The target is a carrier domain-containing protein from Streptomyces, and the binder is a nanobody; residues are numbered sequentially along each chain shown.

Target sequence: MTAAALLEILDDLRARPHAPDRAPVQHAALGYLTALVREGLDLDEQEPIPDDRPIGEVGVDSLLALELGDRIAEDIGVTLSAETLADQPTLRELADRLAAEVPAAAA
Starting binder sequence: QVQLQESGGGLVQPGGSLRLSCAASGSISKMSLVGWYRQAPGKQRELVAAILYGGYTLYADSVKGRFTISRDNAKNTVYLQMNSLKPEDTAVYYCTAARILKREVYWGQGTQVTVSS

Structure prediction before any mutation:
């Protein structure tokens, strides 16, 4: 159920492939990534997670990065390369990448 | 194990308001998703509103501007304020909380909302 429920949220966003503004897709992707990172780091709601720092500085180690990659592939259908994660992107950069790569719904 | 219990459902006239509450038996402050789904007879369960960890909120298009999701972590409670109710909102409403990365999902038993003259 969890993967299907989250996909319902993201499917609504993917059903608008010709929207003139992709900002809602980027916001959804950032919210999703932030939620996964907070969970993986066992943070509480009040702890800040900067989206403009390299993920290693946020605390995302190689094991968590692999878990994130697996979950993203299952939930969204986007495969992030090991090089992408190893390059120490920010959460904002990852969200932009996901928003650009989320498959558009077939017309 | 977290147990979720909904309350606040009932019968209301079109245009009316209801506030649903979902009390959790344990902390929901570290859940990556808390939210509300609904299921009408003969239809698939659908998302109504959710809060993702980090504060991002999501609403179904059919409820935007009318429903508001919120949570009170000190009370381990999630709320759904439903205004301007329509007959199409008639459904069983389910509270959910999940750790998305770990694939742990909890559901409430549901509370009936009926919008009818």
């Amino acid at each position: 159920m969890t993967a299907a429920a989250l996909l319902e949220i993201l499917d609504d966003l993917r059903a608008r492939p010709h929207a003139p503004d992709r900002a809602p897709v980027q916001h959804a992707a950032l919210g999703y990534l932030t939620a996964l990172v907070r969970e993986g780091l066992d943070l509480d709601e009040q702890e800040p997670i900067p989206d403009d720092r390299p993920i290693g500085e946020v605390g995302v180690d190689s094991l968590l990065a692999l878990e994130l990659g697996d979950r993203i592939a299952e939930d969204i259908g986007v495969t992030l390369s090991a090089e992408t994660l190893a390059d120490q992107p920010t959460l904002r950069e990852l969200a932009d990448r996901l928003a650009a790569e989320v498959p558009a719904a077939a017309a | 194990q977290v147990q979720l219990q909904e309350s606040g459902g009932g019968l209301v006239q079109p245009g009316g308001s209801l506030r649903l509450s979902c009390a959790a038996s344990g902390s929901i402050s570290k859940m990556s998703l808390v939210g509300w789904y609904r299921q009408a007879p003969g239809k698939q369960r659908e998302l109504v509103a959710a809060i993702l960890y980090g504060g991002y909120t999501l609403y179904a298009d059919s409820v935007k501007g009318r429903f508001t999701i919120s949570r009170d972590n000190a009370k381990n409670t999630v709320y759904l304020q439903m205004n301007s109710l329509k007959p199409e909102d008639t459904a069983v409403y389910y509270c959910t909380a999940a750790r998305i990365l770990k694939r742990e999902v909890y559901w409430g038993q549901g509370t009936q909302v009926t919008v009818s003259s």

Every structure and outcome described here was computed by a structure prediction model, and none has been tested in the laboratory.

Round 1 makes two changes to the binder: L to F at position 58, in CDR2, and R to Q at position 103, in CDR3. Together they are predicted to improve binding. The binder's L58 touches the target's I9, and F58 keeps that contact while adding the target's D12. R103 has mixed surroundings: it forms salt bridges with the target's E74 and D75 but sits beside the target's R71, which is also positive. Q103 gives up the salt bridges and hydrogen-bonds to R71 instead. Easing that repulsion may be part of the gain, though the two changes were not tested apart. The current lead now carries F58 and Q103.

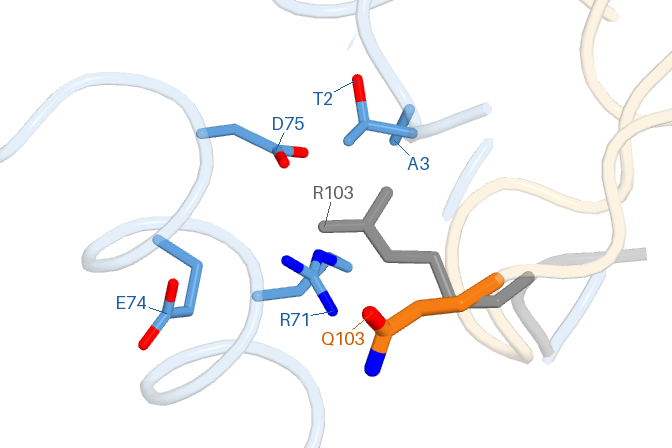
Close-up of R to Q at position 103, with the old side chain in gray, the new one in orange and the target's residues, including R71, E74 and D75, in blue. Here and below, any dashes link polar atoms that lie close in one sampled model; some don't hold up in repeat predictions, and the text doesn't count them.

Round 2 changes Y to F at position 53, in CDR2, and L to A at position 101, in CDR3. The pair is predicted to be strongly deleterious, so the current lead stays as it was. In that lead, Y53 lies against the target's A35, R38 and E45, and its side chain hydrogen-bonds to the backbone of the target's L43 and E45. L101 touches the target's E39, E67 and R71. With both changes in place, the prediction gives no dependable placement of the binder, so there are no new contacts to read. F53 lacks the hydroxyl and A101 is much smaller, and either loss could contribute.

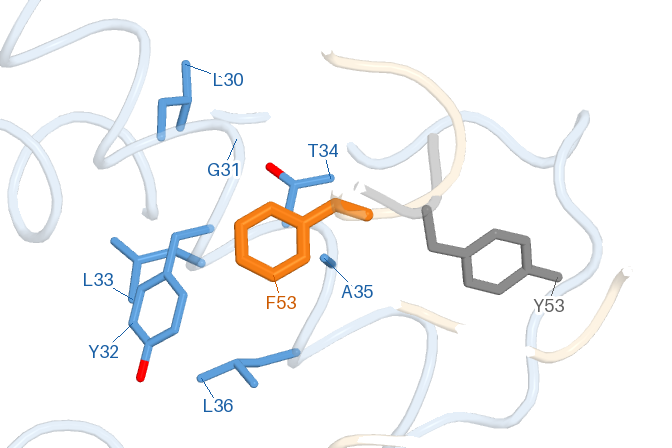
Close-up of Y to F at position 53, laid onto the earlier design's pose, near the target's G31, T34 and A35.

Round 3 makes a single change, I to Q at position 100, in CDR3. It is expected to hurt binding badly, and the current lead is kept. I100 nestles against the target's L6, L36 and R71, while its backbone hydrogen-bonds to the target's E39. Once Q100 is in place, the binder can no longer be positioned with confidence. A likely reason is polarity: glutamine is a poor match for a spot lined partly by the target's leucines. Since nothing else changed, the predicted loss belongs to this position.

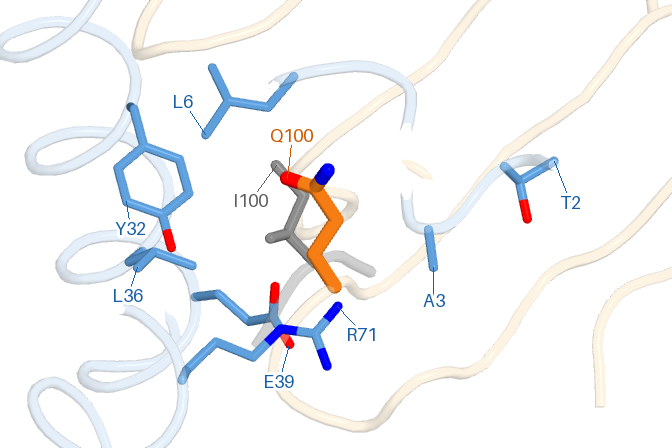
Close-up of I to Q at position 100, near the target's L6, L36, E39 and R71.

Round 4 changes Y to R at position 56, in CDR2, and R to Q at position 99, in CDR3. This combination is predicted to impair binding severely, and neither change is carried forward. Y56 rests on the target's H27 and A28, and R99 lies along the target's E39. The doubly changed binder has no reliable predicted pose, so its new contacts are unknown. Q99 has no positive charge to offer the acidic E39, which may matter, but R56 was made at the same time and the blame can't be divided.

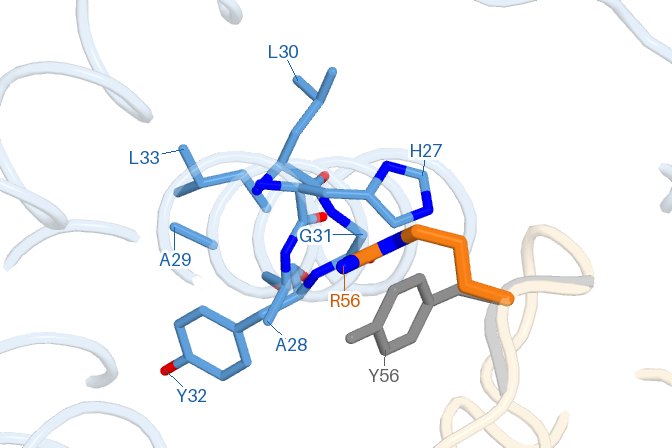
Close-up of Y to R at position 56, laid onto the earlier design's pose, near the target's H27, A28 and G31.

Round 5 returns to position 100 in CDR3, this time with I to H. The change is predicted to be highly deleterious, and I100 stays in the current lead. The starting contacts are those of round 3: the target's L6, L36 and R71 around the side chain, and E39 bonded to the backbone. Again the prediction fails to place the altered binder convincingly. Histidine has a ring but is polar, so it probably suits the leucine-lined part of this site no better than glutamine does.

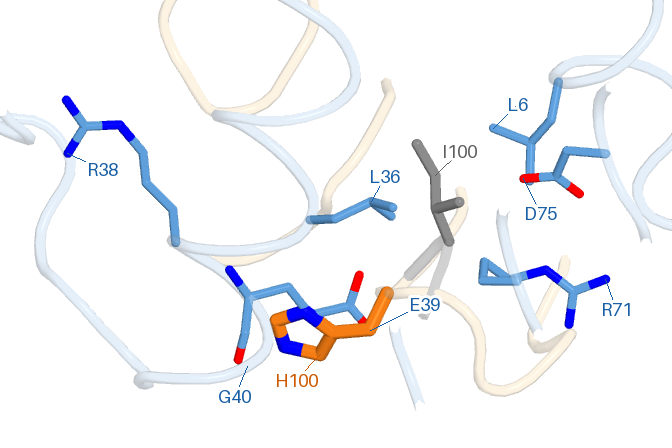
Close-up of I to H at position 100, laid onto the earlier design's pose, near the target's L6, L36, E39 and R71.

Round 6 changes two neighbors in CDR2: Y to R at position 53 and G to L at position 54. Binding is predicted to suffer heavily, and the current lead is unchanged. Y53 has the contacts described in round 2, with the target's A35, R38 and E45 and the backbone of L43. G54 only grazes the target's R38. No trustworthy pose emerges for the new pair. R53 would bring a positive charge near the target's R38, and L54 would add bulk where there was no side chain, but the round can't say which matters more.

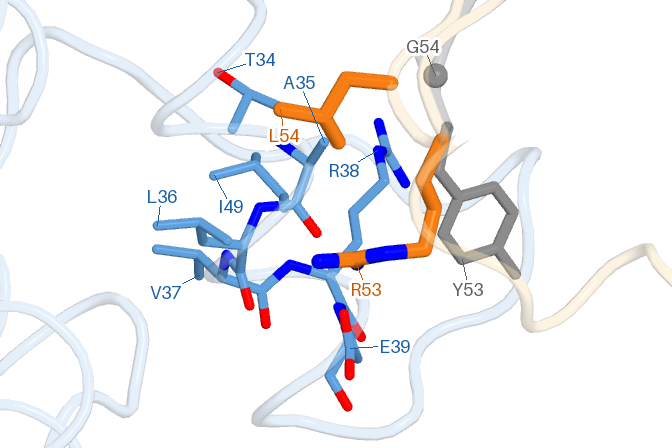
Close-up of Y to R at position 53 and G to L at position 54, laid onto the earlier design's pose, near the target's A35 and R38.

Round 7 tries position 53 in CDR2 once more, alone, with Y to M. This one is predicted to be beneficial. M53 still touches the target's A35 and R38 and now reaches D44, but the tyrosine's hydrogen bonds to the backbone of the target's L43 and E45 are gone. Nearby, the binder's I100 gains the target's T2 and loses L6. These contacts don't clearly explain the gain; they suggest only that the tyrosine's hydrogen bonds can be given up. M53 joins F58 and Q103 in the current lead.

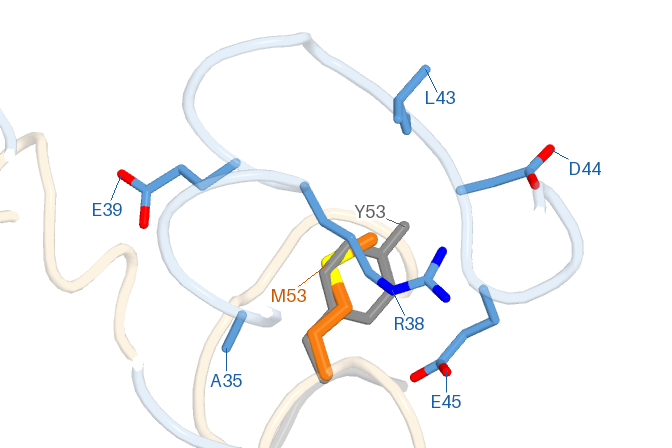
Close-up of Y to M at position 53, near the target's A35, R38, L43, D44 and E45.

Round 8 changes G to R at position 54, in CDR2, and A to Y at position 98, in CDR3. Together they are expected to hurt greatly, and the lead does not move. Both original residues are small and only skim the target, G54 near R38 and E45 and A98 near T2. Their replacements are far larger, and the prediction finds no firm position for the resulting binder. Lack of room is one possible cause, and R54 would also sit near the target's positive R38. Neither change can be singled out.

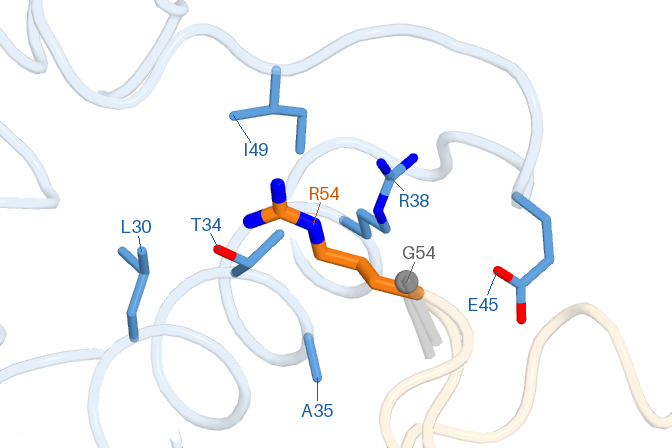
Close-up of G to R at position 54, laid onto the earlier design's pose, near the target's T34, R38 and E45.

Round 9 changes L to I at position 52, in CDR2, and K to E at position 102, in CDR3. The outcome is predicted to be much worse binding, so both originals are retained. I52 touches the same target residues as L52 did, G31 and Y32. K102, by contrast, loses its backbone hydrogen bond to the target's E39, and E102 makes no lasting contact of its own. The binder also settles in a different pose. Putting a negative charge close to the target's acidic E39 is a plausible source of trouble, though the round doesn't isolate it.

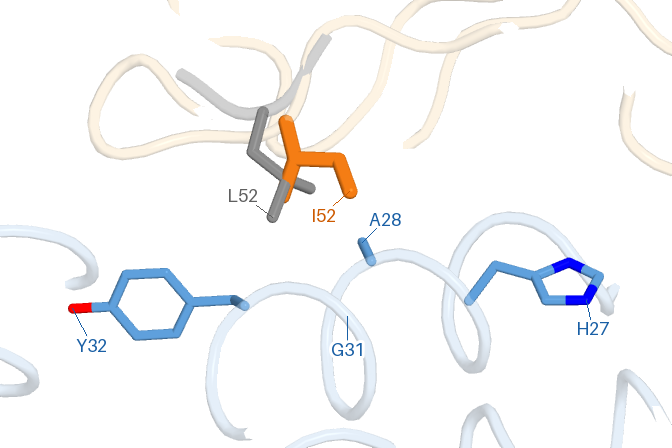
Close-up of L to I at position 52, with the old binder laid onto the new pose, near the target's H27, A28, G31 and Y32.

Round 10 changes G to Y at position 54, in CDR2, and L to F at position 101, in CDR3. The pair is predicted to be severely deleterious, and the current lead holds. Yet the new side chains touch more of the target: Y54 meets G31 and T34, and F101 keeps the contacts of L101 while adding G40 and L64. Elsewhere, the binder's S32 loses E39, L52 loses Y32 and M53 loses A35. Larger side chains may have disturbed their neighbors, but the contacts alone don't account for so large a drop.

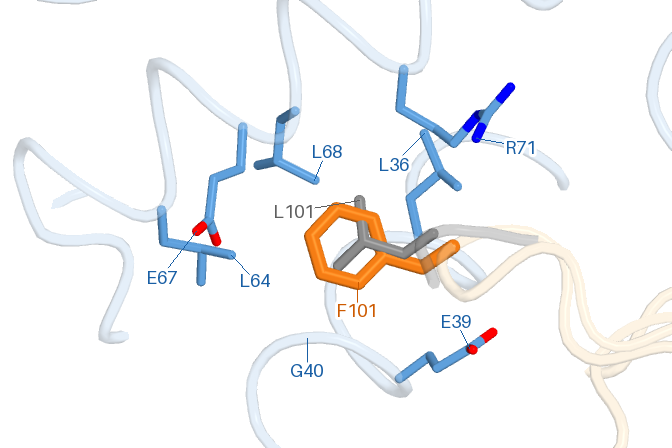
Close-up of L to F at position 101, near the target's L36, G40, L64, E67 and R71.

Round 11 changes K to Y at position 30 and S to N at position 32, both in CDR1. Binding is predicted to be strongly impaired, and the lead keeps K30 and S32. K30 forms a salt bridge with the target's D42 and hydrogen-bonds to its backbone. S32 touches the target's A35 and E39 and hydrogen-bonds to E39. No confident arrangement is found for the altered loop. Y30 can't replace the lysine's positive charge opposite D42, which probably counts against it, but the share due to N32 is unknown.

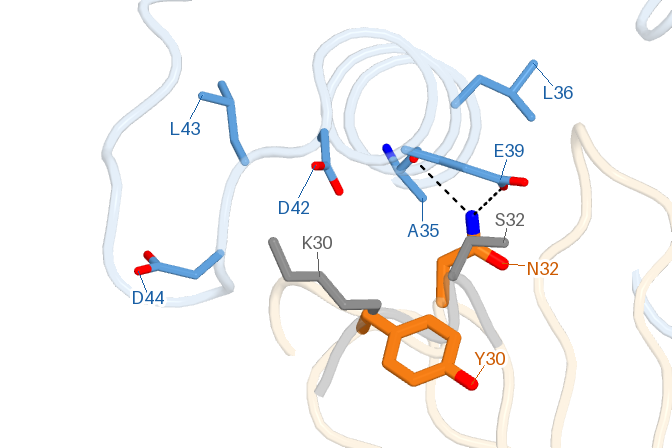
Close-up of S to N at position 32 and K to Y at position 30, near the target's A35, E39, D42 and D44.

Round 12 changes M to S at position 53 and F to A at position 58, both in CDR2. The two together are predicted to be roughly neutral, and the current lead keeps M53 and F58. S53 hydrogen-bonds to the target's R38 and touches E45, in place of the methionine's contacts with A35, R38 and D44. A58 still meets the target's I9 but no longer D12. The binder's S29 gains hydrogen bonds to D44 and E45, while its R71 loses a salt bridge with E45. New polar contacts may offset the lost ones, so neither large side chain looks indispensable here.

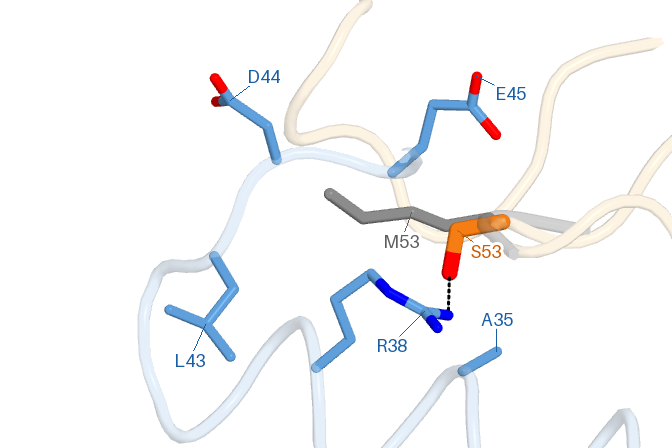
Close-up of M to S at position 53, near the target's A35, R38, D44 and E45.

Round 13 makes one change, G to N at position 54, in CDR2. It is predicted to be very harmful, and G54 remains. N54 gains contact with the target's G31, yet other parts of the binder let go: K30 loses its hydrogen bond to the backbone of the target's D42, L47 loses I9 and L52 loses Y32. With no second change to share the blame, this round suggests that even a modest side chain at position 54 disturbs the surrounding fit.

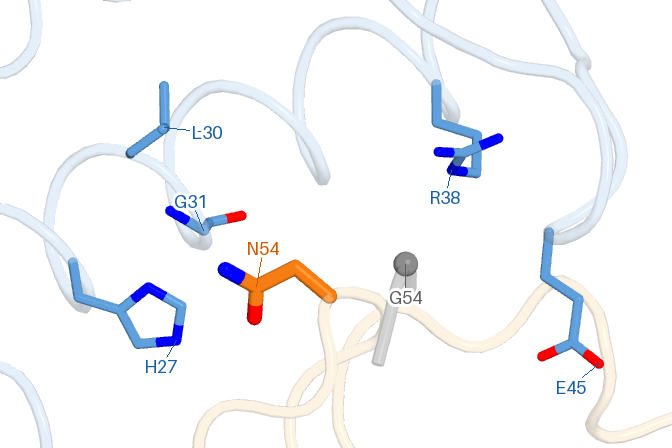
Close-up of G to N at position 54, near the target's H27, G31, R38 and E45.

Round 14 changes G to H at position 54 and Y to V at position 56, both in CDR2. The prediction is a large loss of binding, and the lead carries on without them. H54 picks up the target's G31 and T34, and the binder's K64 gains a salt bridge with D12. On the other side, Y56 touches the target's I9, H27, A28 and G31, and V56 keeps only H27. The smaller valine probably covers too little of this surface, though H54 may share the blame.

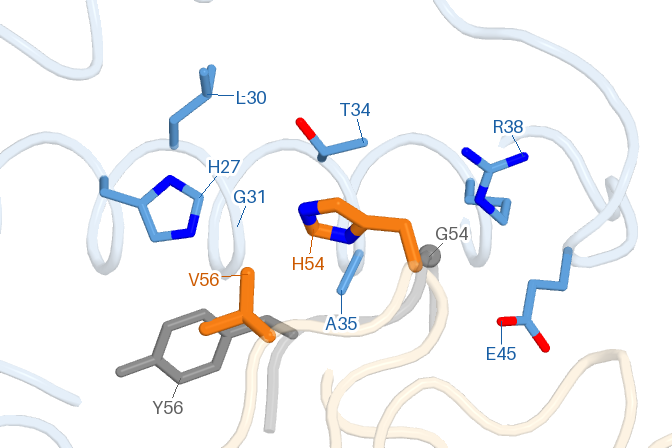
Close-up of Y to V at position 56 and G to H at position 54, near the target's H27, G31, T34 and R38.

Round 15 changes L to Q at position 33, in CDR1, and G to S at position 55, in CDR2. The pair is predicted to improve binding. Neither original residue has a lasting contact with the target in the current lead. Q33 hydrogen-bonds to the backbone of the target's A3 and A5 and touches A4, while S55 meets G31 and T34. Some contacts are lost, including the salt bridge between the binder's R71 and the target's E45. A polar side chain that can bond to exposed backbone is a reasonable explanation, but S55 may contribute too. The lead now has Q33, M53, S55, F58 and Q103.

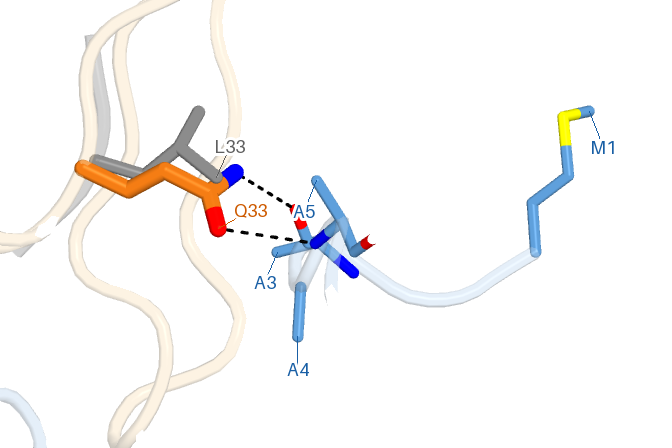
Close-up of L to Q at position 33, near the target's M1, A3, A4 and A5.

Round 16 changes F to S at position 58, in CDR2, and I to E at position 100, in CDR3. Together they are predicted to be strongly deleterious, and both are dropped. S58 keeps the target's I9 but loses D12 and L13. I100 now touches the target's A3, A4, Y32 and L36; E100 keeps only L36 of these, adds R71, and lies near the acidic D75. That like charge, along with the lost nonpolar contact, probably hurts, though S58 could also play a part.

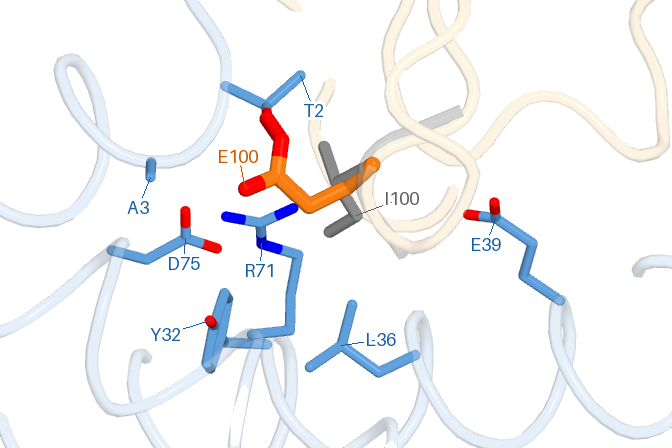
Close-up of I to E at position 100, near the target's A3, Y32, L36, R71 and D75.

Round 17 changes I to P at position 100, in CDR3. It is predicted to impair binding, clearly but less drastically than the other changes tried there, and I100 is kept. P100 holds on to the target's L36 and gains R71, but loses A3, A4 and Y32. Its backbone bonds to R71 rather than E39. The binder's Q33 also loses its hydrogen bonds to the backbone of the target's A3 and A5. Proline is nonpolar but smaller than isoleucine, so it may fill the site less well.

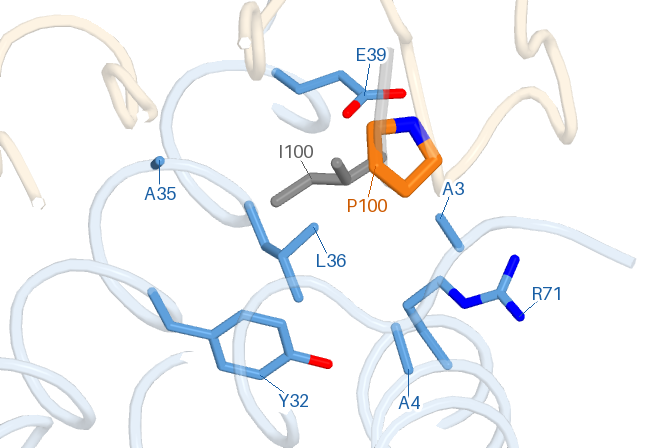
Close-up of I to P at position 100, near the target's A3, A4, Y32, L36, E39 and R71.

The lead from round 15 therefore stands as the overall best, and it is predicted to bind far better than the starting design.

Final binder sequence: QVQLQESGGGLVQPGGSLRLSCAASGSISKMSQVGWYRQAPGKQRELVAAILMGSYTFYADSVKGRFTISRDNAKNTVYLQMNSLKPEDTAVYYCTAARILKQEVYWGQGTQVTVSS

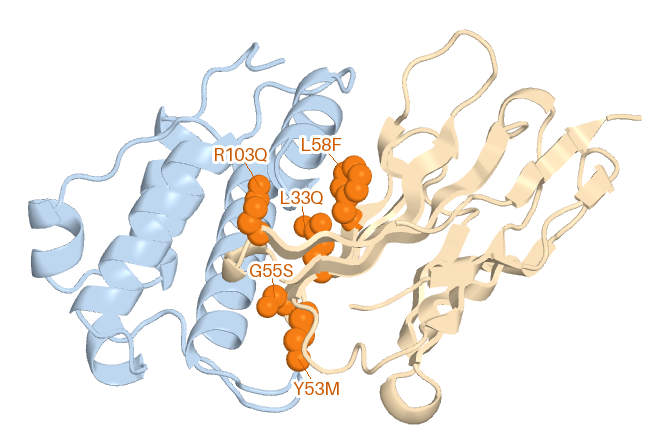
The whole final complex, with the target in pale blue, the binder in pale orange and the side chains that differ from the start shown as orange spheres.

What does this target want from a binder? The predictions favor a nonpolar center in CDR3, flanked by positive charge. At position 100, isoleucine is the clearest case: Q, H and P each fail there alone, and E fails alongside another change. L101 lies next to it, against the target's L36, E39, E67, L68 and R71; A and F both fare badly there, but only in pairs. R99 and K102 face the acidic E39 and E67, so positive side chains make sense, and K30 plays a similar part opposite D42. The evidence at these three positions also comes from paired changes.

In CDR2, the predictions favor glycine at position 54. N fails there alone, and L, R, Y and H all fail in pairs, so adding a side chain is best avoided even when it gains contacts. Tyrosine looks well suited to position 56, where it spans I9, H27, A28 and G31; R and V do poorly, each with a partner. Position 53 is harder to read: M helps alone and S is tolerated alongside A58, while F and R appear only in pairs that fail. At position 58, F belongs to a successful pair, but the neutral result with A58 means a large ring may not be essential.

Near the start of the target chain, Q33 offers a polar side chain to the exposed backbone of A3 and A5, and S55 adds a small contact with G31 and T34; their benefit is predicted only as a pair. Near the target's R71, Q103 avoids placing two positive charges side by side, though its value was never separated from that of F58.